# A nanobody against the helical face of a KEOPS subunit

The only tryptophan in the target, a KEOPS complex subunit from a Candidatus Bathyarchaeota archaeon, lay on a helical face where hydrophobic and charged side chains met. All structures and binding effects described here were predicted by computation, not measured in a laboratory.

Target sequence: MIRVKLVLKYRDEWRPGAIYRACLRDAVVEPKSGVKARVIGNKILLLIKGSKSSKVAERLKNILGLIHMVEQAITILETQDCVGYDIFKT

Starting nanobody: QVQLQESGGGLVQPGGSLRLSCAASGSTIRGNLVGWYRQAPGKQREPVAISANESFAPYAEPVKGRFTISRDNAQNKVYLQMNSLKPEDTAVYYCWLFIRSTGEDSWGQGTQVTVSS

Co-folded model of the target and the binder:
């Protein structure tokens, strides 16, 4: 049994909550997924399990890909918050 | 209270196209995350595309180049244009809204997409 633990740290508690709701909530419901996730404050704790390193690597790649997808969307959302003043006209 | 209603699902042949629509009420989509998810029988619900604004959205790898998410903030609607459909795209498709100010999310009831000859 191979286990990988990851701690993802964010600058606020909002990001972990959004990421968990978007892509991690369903993973922890599946008992055989080999992926567990928990949000504590500004952190996401991931546990990836598998019988072989290739299985663990596959699961890690998949879950990090989903997290990255949500992070890209969050970045876009926050960038548009800066449009409240029209600095480009000056 | 937030409600999301999907439409536009159906039966289509491989290589065909469908356009899904989602009407949101009870909250604006402007300034929030909206997305499309899908769930095939016996599988976990998975994200397909997530949009933060009208310009750019990340996509899941299996649908890149074939699916396009878009939104109309003025009409409070989200769309998914699905082209070059494959049998593996068969699933119930759900609209999703995440409200930035509250941290709460909502799901639609889903619309069935079936790709079969």
């Amino acid at each position: 049994m191979i286990r990988v633990k990851l701690v993802l740290k964010y600058r606020d508690e909002w990001r972990p909550g959004a990421i968990y709701r978007a892509c991690l909530r369903d993973a922890v419901v599946e008992p055989k997924s080999g992926v567990k996730a928990r949000v504590i404050g500004n952190k996401i704790l991931l546990l990836i399990k598998g019988s072989k390193s290739s299985k663990v690597a596959e699961r890690l790649k998949n879950i990090l890909g989903l997290i990255h997808m949500v992070e890209q969307a969050i970045t876009i959302l926050e960038t548009q918050d800066c449009v409240g003043y029209d600095i480009f006209k000056t | 209270q937030v409600q999301l209603q999907e439409s536009g699902g159906g039966l289509v042949q491989p290589g065909g196209s469908l356009r899904l629509s989602c009407a949101a009420s009870g909250s604006t989509i402007r300034g929030n995350l909206v997305g499309w998810y899908r769930q095939a029988p016996g599988k976990q619900r998975e994200p397909v595309a997530i949009s933060a604004n009208e310009s750019f959205a990340p996509y899941a790898e299996p649908v890149k180049g074939r699916f396009t998410i878009s939104r109309d903030n003025a009409q409070n609607k989200v769309y998914l244009q699905m082209n070059s459909l494959k049998p593996e795209d068969t699933a119930v498709y759900y609209c999703w809204l995440f409200i930035r100010s509250t941290g709460e999310d909502s799901w639609g009831q889903g619309t069935q997409v079936t790709v079969s000859s």

Numbering runs sequentially along each chain, without an antibody scheme, and residues are the nanobody's unless assigned to the target. Of the three binding loops, CDR3 initially met the target's tryptophan, W14, while CDR1 and CDR2 lay along the helix bearing target M69, A73 and L77. Each candidate was made from the working design, the best found up to that point.

## CDR3 and the two helices

Candidate 1 carried G31H+Y59R+F98L+D105Y. F98 had rested against target W14, A18 and R21, and D105 had formed salt bridges with target R21 and R25. The set was predicted to diminish binding sharply and gave no reliable pose. Tyrosine lacks aspartate's charge, one possible cause.

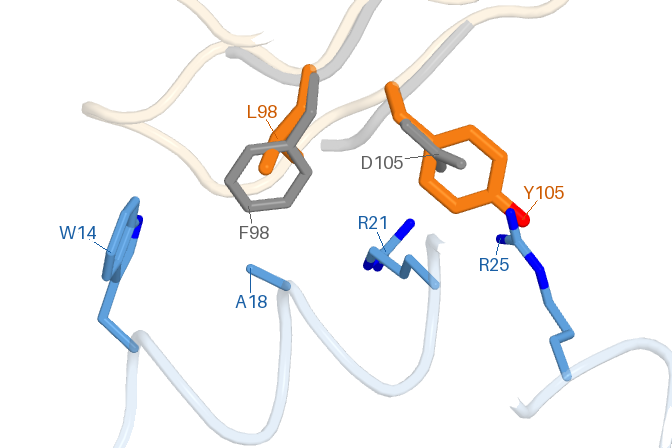
D105Y+F98L overlaid on the earlier pose near target W14, A18, R21 and R25, with old side chains gray, new ones orange and target residues blue. These views use one predicted model apiece and draw its polar contacts as dashes; the discussion ignores those that don't recur across predictions.

In candidate 2, L33D+A52G+R100I+D105E, both L33 and A52 had touched target A73 and L77, while R100 had paired with target D81. Predicted binding was greatly diminished, with no dependable pose. Placing a charge against a hydrophobic patch and removing a salt bridge may both have hurt.

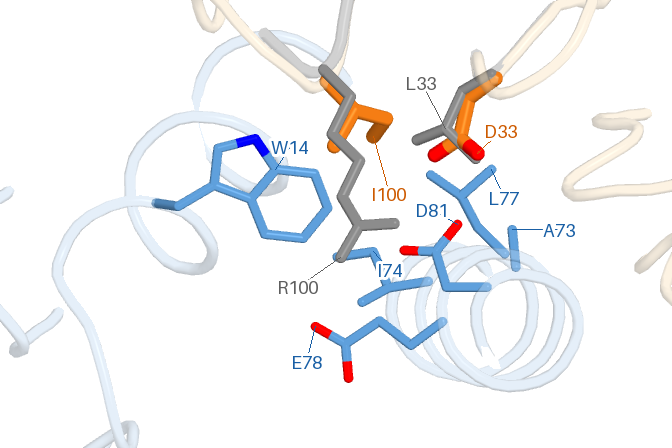
R100I+L33D overlaid on the earlier pose near target W14, A73, L77 and D81.

Candidate 3 tried I50F+Y59Q+G103A+E104Q. I50 had contacted target M69 and A73, and G103's backbone had hydrogen-bonded to target R21. These changes were predicted to diminish binding. F50 reached target A22, M69 and V70, but L33 lost its packing, suggesting that the larger ring disturbed the fit.

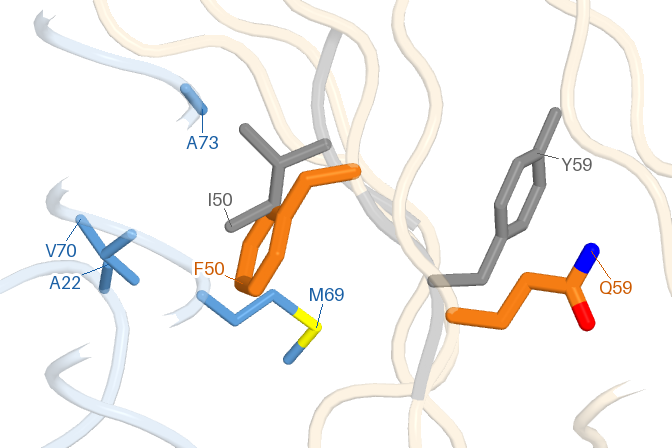
I50F+Y59Q beside target A22, M69, V70 and A73.

## CDR2 and the target's C-terminal region

Candidate 4 combined A52S+N53H+S55R+R100K. A52 had touched target A73, I76 and L77, N53 had grazed target I76 and Q80, and S55 had lacked a steady partner. R100 had contacted target W14, L77, E78 and D81. The combination was predicted to boost binding and became the working design.

S52 hydrogen-bonded to the backbone of target A73, H53 to target Q80 and D86, and R55 to the backbone of target F88, a residue that both H53 and R55 also leaned against. K100 kept the salt bridge. Extending the interface onto the target's tail probably helped, though no single change could be credited.

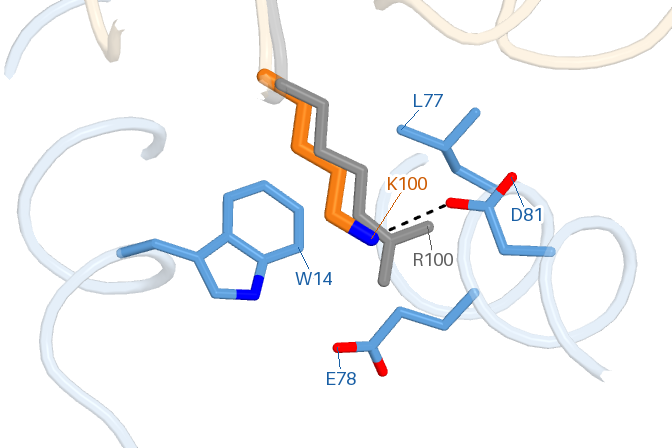
R100K beside target W14, L77, E78 and D81.

Candidate 5 introduced R55E+Y59W+F98Y+G103L, where R55 had held target F88 and G103 had bonded to target R21. Modelled binding was strongly diminished. Y98 kept phenylalanine's partners, but E55 made no steady contact, and L103 met target W14 while losing the backbone bond. Those losses offered a plausible explanation.

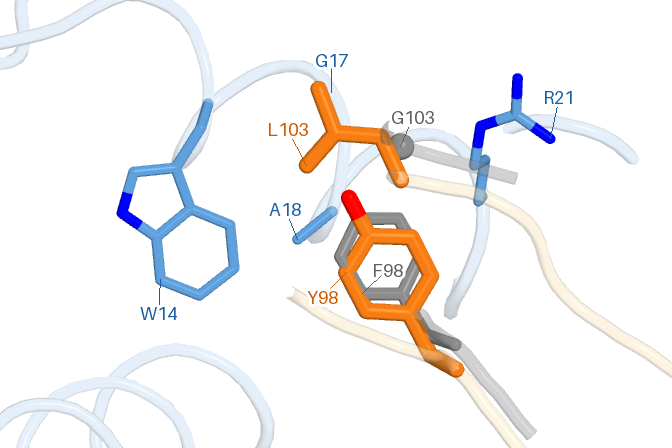
F98Y+G103L beside target W14, G17, A18 and R21.

Candidate 6, H53L+R55D+F98L+G103I, replaced both new partners of target F88 and the ring beside target W14. It was predicted to diminish binding substantially. L53 lost histidine's hydrogen bonds, D55 disengaged, and L98 fell short of target W14. Added packing by I103 apparently could not compensate.

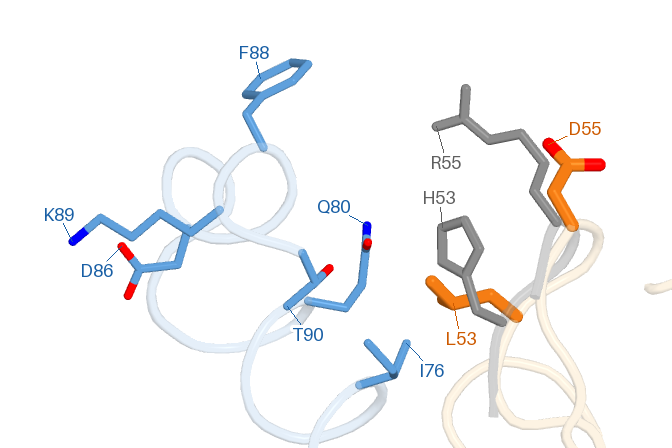
H53L+R55D beside target I76, Q80, D86 and F88.

For candidate 7, the changes were I50E+S52I+H53N+F98Y. I50 and S52 had met target A73, and H53 had bonded to target Q80 and D86. Computed binding was far diminished, and the pose was uncertain. A charge and a branched side chain may have fitted poorly so close to the helix.

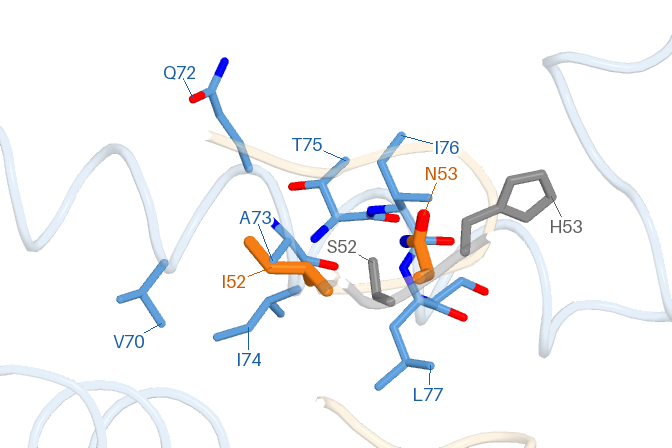
S52I+H53N overlaid on the earlier pose near target Q72, A73, I76 and L77.

Candidate 8 brought L33F+H53N+F98I+D105Q. L33 had covered target A73 and L77, and D105 had paired with target R21 and R25. The set was predicted to diminish binding severely. Without a trustworthy pose, the missing charge at 105 remained only a suspect.

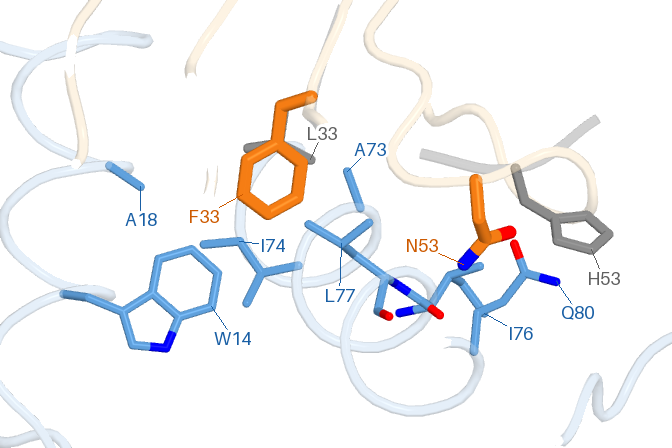
L33F+H53N overlaid on the earlier pose near target A73, I76, L77 and Q80.

## The edges near target M69 and W14

Candidate 9 carried N32M+P58V+Y59N+G103Q. P58 had touched target M69, Q72 and A73, G103 had bonded to target R21, and N32 and Y59 had only brushed the surface. Predicted binding was boosted, and all four changes entered the working design.

Q103 kept the backbone bond and added packing against target W14. V58 touched only target M69, while F56 picked up target Q72 and A73. These gains may have outweighed contacts lost by Q44, I50 and H53. Reaching the tryptophan was evidently no guarantee, since L103 and I103 had done so too.

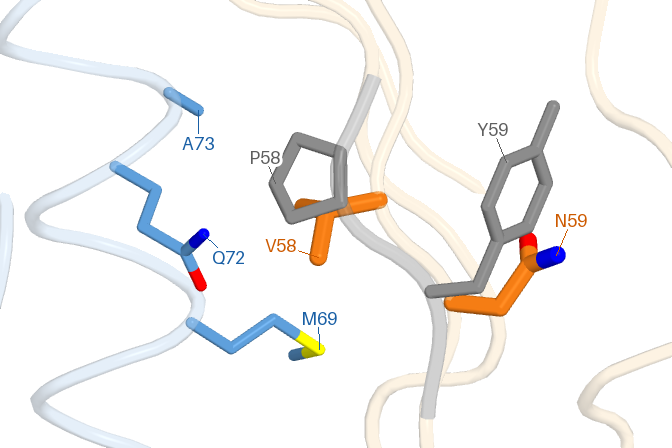
P58V+Y59N beside target M69, Q72 and A73.

Candidate 10 was G31R+S52A+F56H+K100Y. S52 had bonded to target A73, F56 had spanned target Q72, A73, I76 and F88, and K100 had paired with target D81. The changes were predicted to diminish binding steeply. R31 took over the pairing and Y100 packed broadly, but the serine's hydrogen bond vanished, as did the salt bridge from R45 to target D26. The new contacts seemingly did not repay those lost.

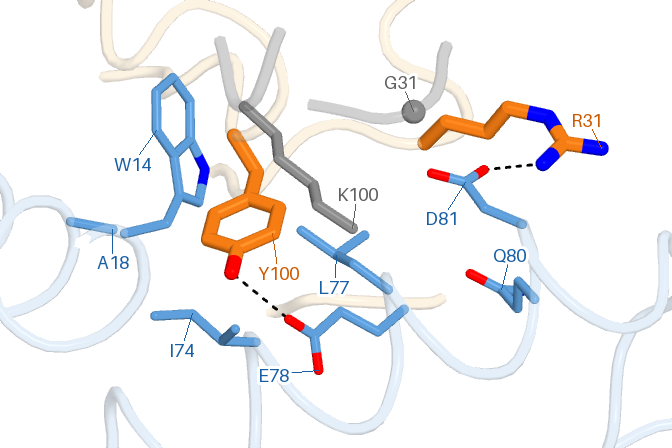
K100Y+G31R beside target W14, A18, I74, E78 and D81.

In candidate 11, M32N+A57G+S101R+T102R, M32 had skimmed target L77 and the others had lacked steady contacts. This set was predicted to boost binding and was carried forward, restoring the original N32. No new contacts appeared, so the interface did not explain the gain.

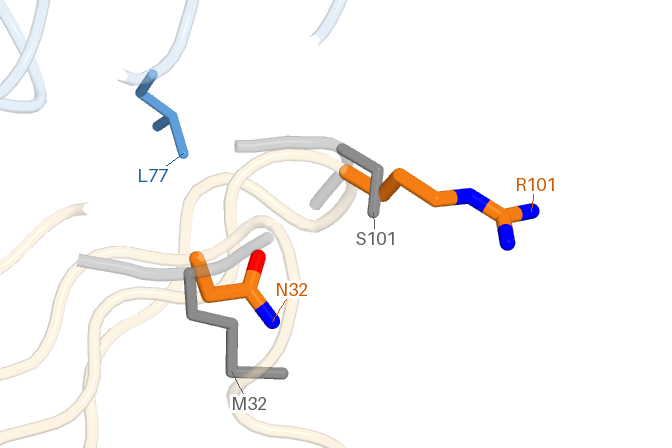
M32N+S101R shown with target L77.

## The CDR2 surface and the CDR3 salt bridges

Candidate 12 combined S52L+R55K+F98G+D105E, at positions that had engaged target A73, F88, W14 and R25, respectively. Expected binding was greatly diminished, and no reliable pose emerged. Leucine may have crowded the helix, while glycine removed an entire aromatic side chain.

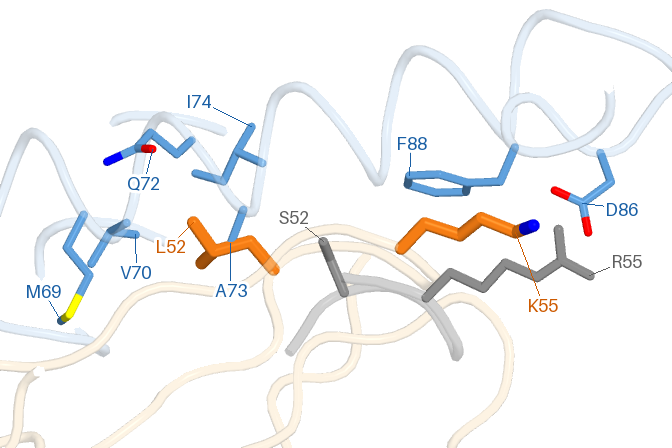
S52L+R55K overlaid on the earlier pose near target Q72, A73, D86 and F88.

Candidate 13 tried N32Y+S52A+F56Y+F98L. S52 had bonded to target A73, and F98 had lain against target W14, A18 and R21. It was predicted to diminish binding. Y56 preserved its predecessor's contacts, but A52 lacked the hydrogen bond and L98 retained only target A18, making those two the likelier causes.

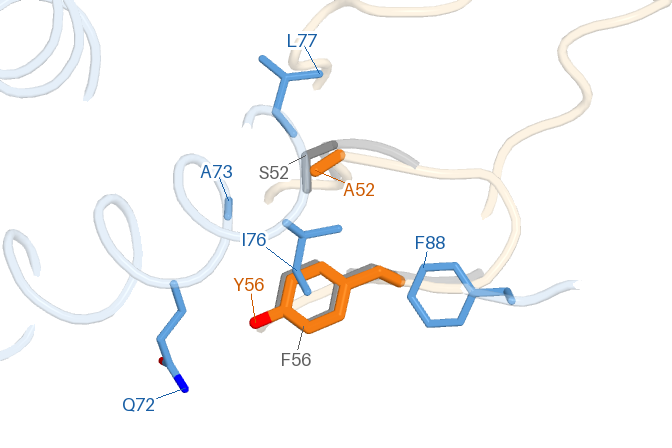
F56Y+S52A beside target Q72, A73, I76, L77 and F88.

With R55D+N59Y+K100H+D105E, candidate 14 altered the partners of target F88, D81, R21 and R25. Predicted binding was heavily diminished, leaving the pose unresolved. Histidine is mostly neutral and glutamate is longer than aspartate, so the salt bridges may have suffered.

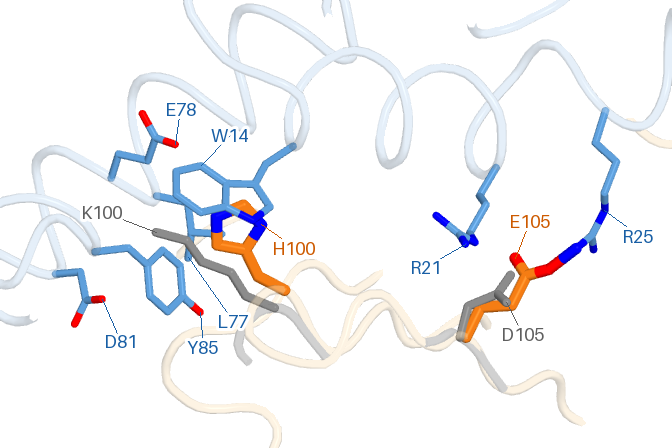
K100H+D105E beside target W14, R21, R25 and D81.

Candidate 15 introduced F56L+V58A+F98L+D105N. F56 had linked the target's helix and tail, V58 had touched target M69, and F98 and D105 had shared target R21. The set was predicted to diminish binding drastically and could not be placed with confidence. Smaller hydrophobic side chains and a lost charge were plausible causes.

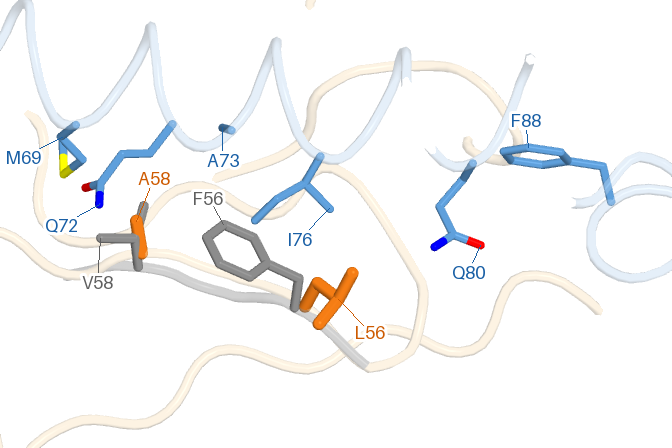
F56L+V58A beside target M69, Q72, A73, I76 and F88.

Candidate 16 carried I50P+S52N+V58A+K100S. I50 and V58 had met target M69, S52 target A73, and K100 target W14 and D81. Modelled binding was sharply diminished. The nanobody shifted, N52 and A58 had no steady partners, and S100 touched the tryptophan without a salt bridge. Proline may also have distorted the strand leading into CDR2.

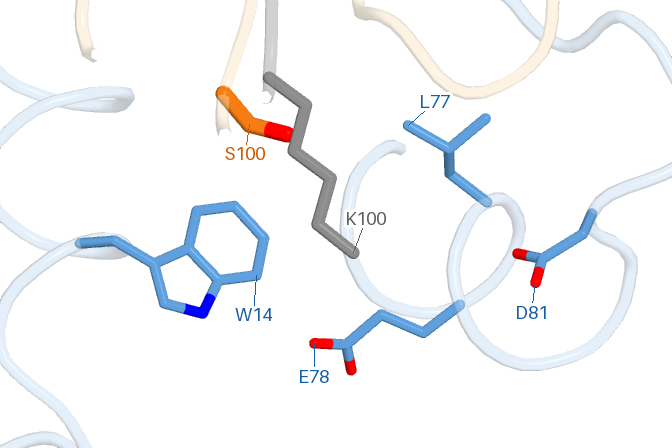
K100S beside target W14, L77, E78 and D81.

In candidate 17, L33M+S52V+R55Y+D105E, both L33 and S52 had sat against target A73 and L77, and R55 against target F88. These changes were predicted to diminish binding greatly, with no credible pose. Valine's branching and missing hydroxyl may have mattered, as may the longer acid at 105.

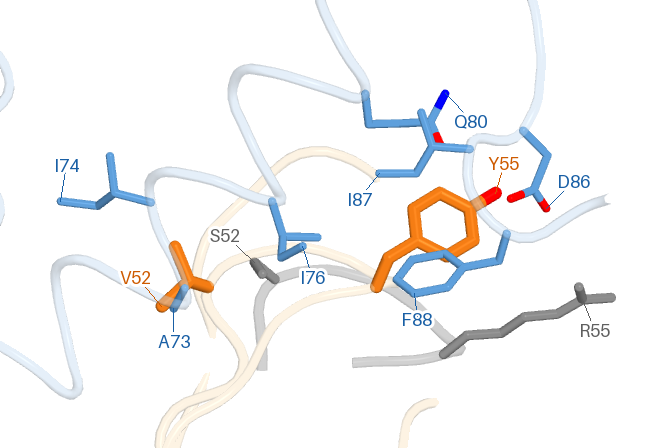
S52V+R55Y overlaid on the earlier pose near target A73, I76, D86 and F88.

Candidate 18 combined N32F+H53K+R55L+D105R. H53 had bonded to target Q80, R55 to target F88, and D105 to target R21 and R25. Computed binding was severely diminished, and the placement was uncertain. An arginine facing the target's arginines would probably have been repelled.

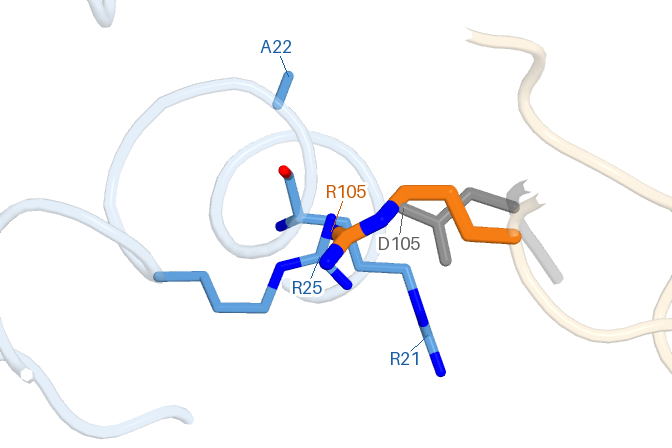
D105R overlaid on the earlier pose near target R21, A22 and R25.

## The whole interface

Candidate 11 was the best overall. Relative to the start, its changes, A52S+N53H+S55R+A57G+P58V+Y59N+R100K+S101R+T102R+G103Q, were predicted to boost binding greatly, and its interface was modelled with confidence.

Final nanobody: QVQLQESGGGLVQPGGSLRLSCAASGSTIRGNLVGWYRQAPGKQREPVAISSHERFGVNAEPVKGRFTISRDNAQNKVYLQMNSLKPEDTAVYYCWLFIKRRQEDSWGQGTQVTVSS

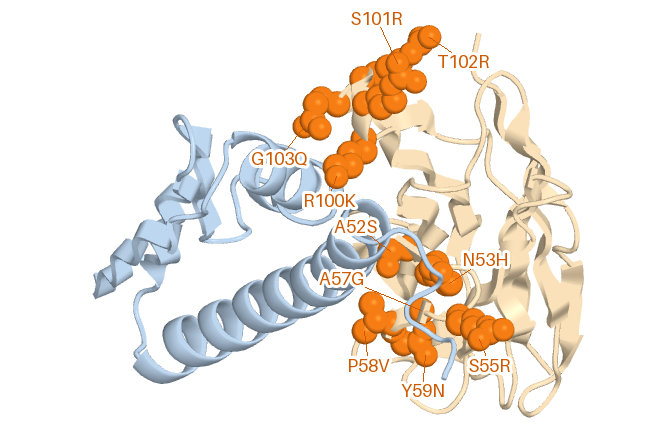
The final complex, with the target pale blue, the nanobody pale orange and side chains that differ from the start as orange spheres.

Because changes always came in groups, preferences at single positions remained inferences. The predictions favored hydrophobic L33, P47, I50, F56 and V58 along the helix bearing target A73, with a small serine at 52 bonding to its backbone. They favored H53 and R55 for hydrogen bonding and packing around target Q80 and F88. Y37, R45 and W96, never varied, held target A22 and D26.

Around target W14, the predictions favored F98, Q103 and a positive residue at 100 to pair with target D81, alongside aspartate at 105 for target R21 and R25. They disfavored sets that put bulk at 52, acid at 33, 50 or 55, or another side chain in place of F98, and every set that replaced D105, even with glutamate.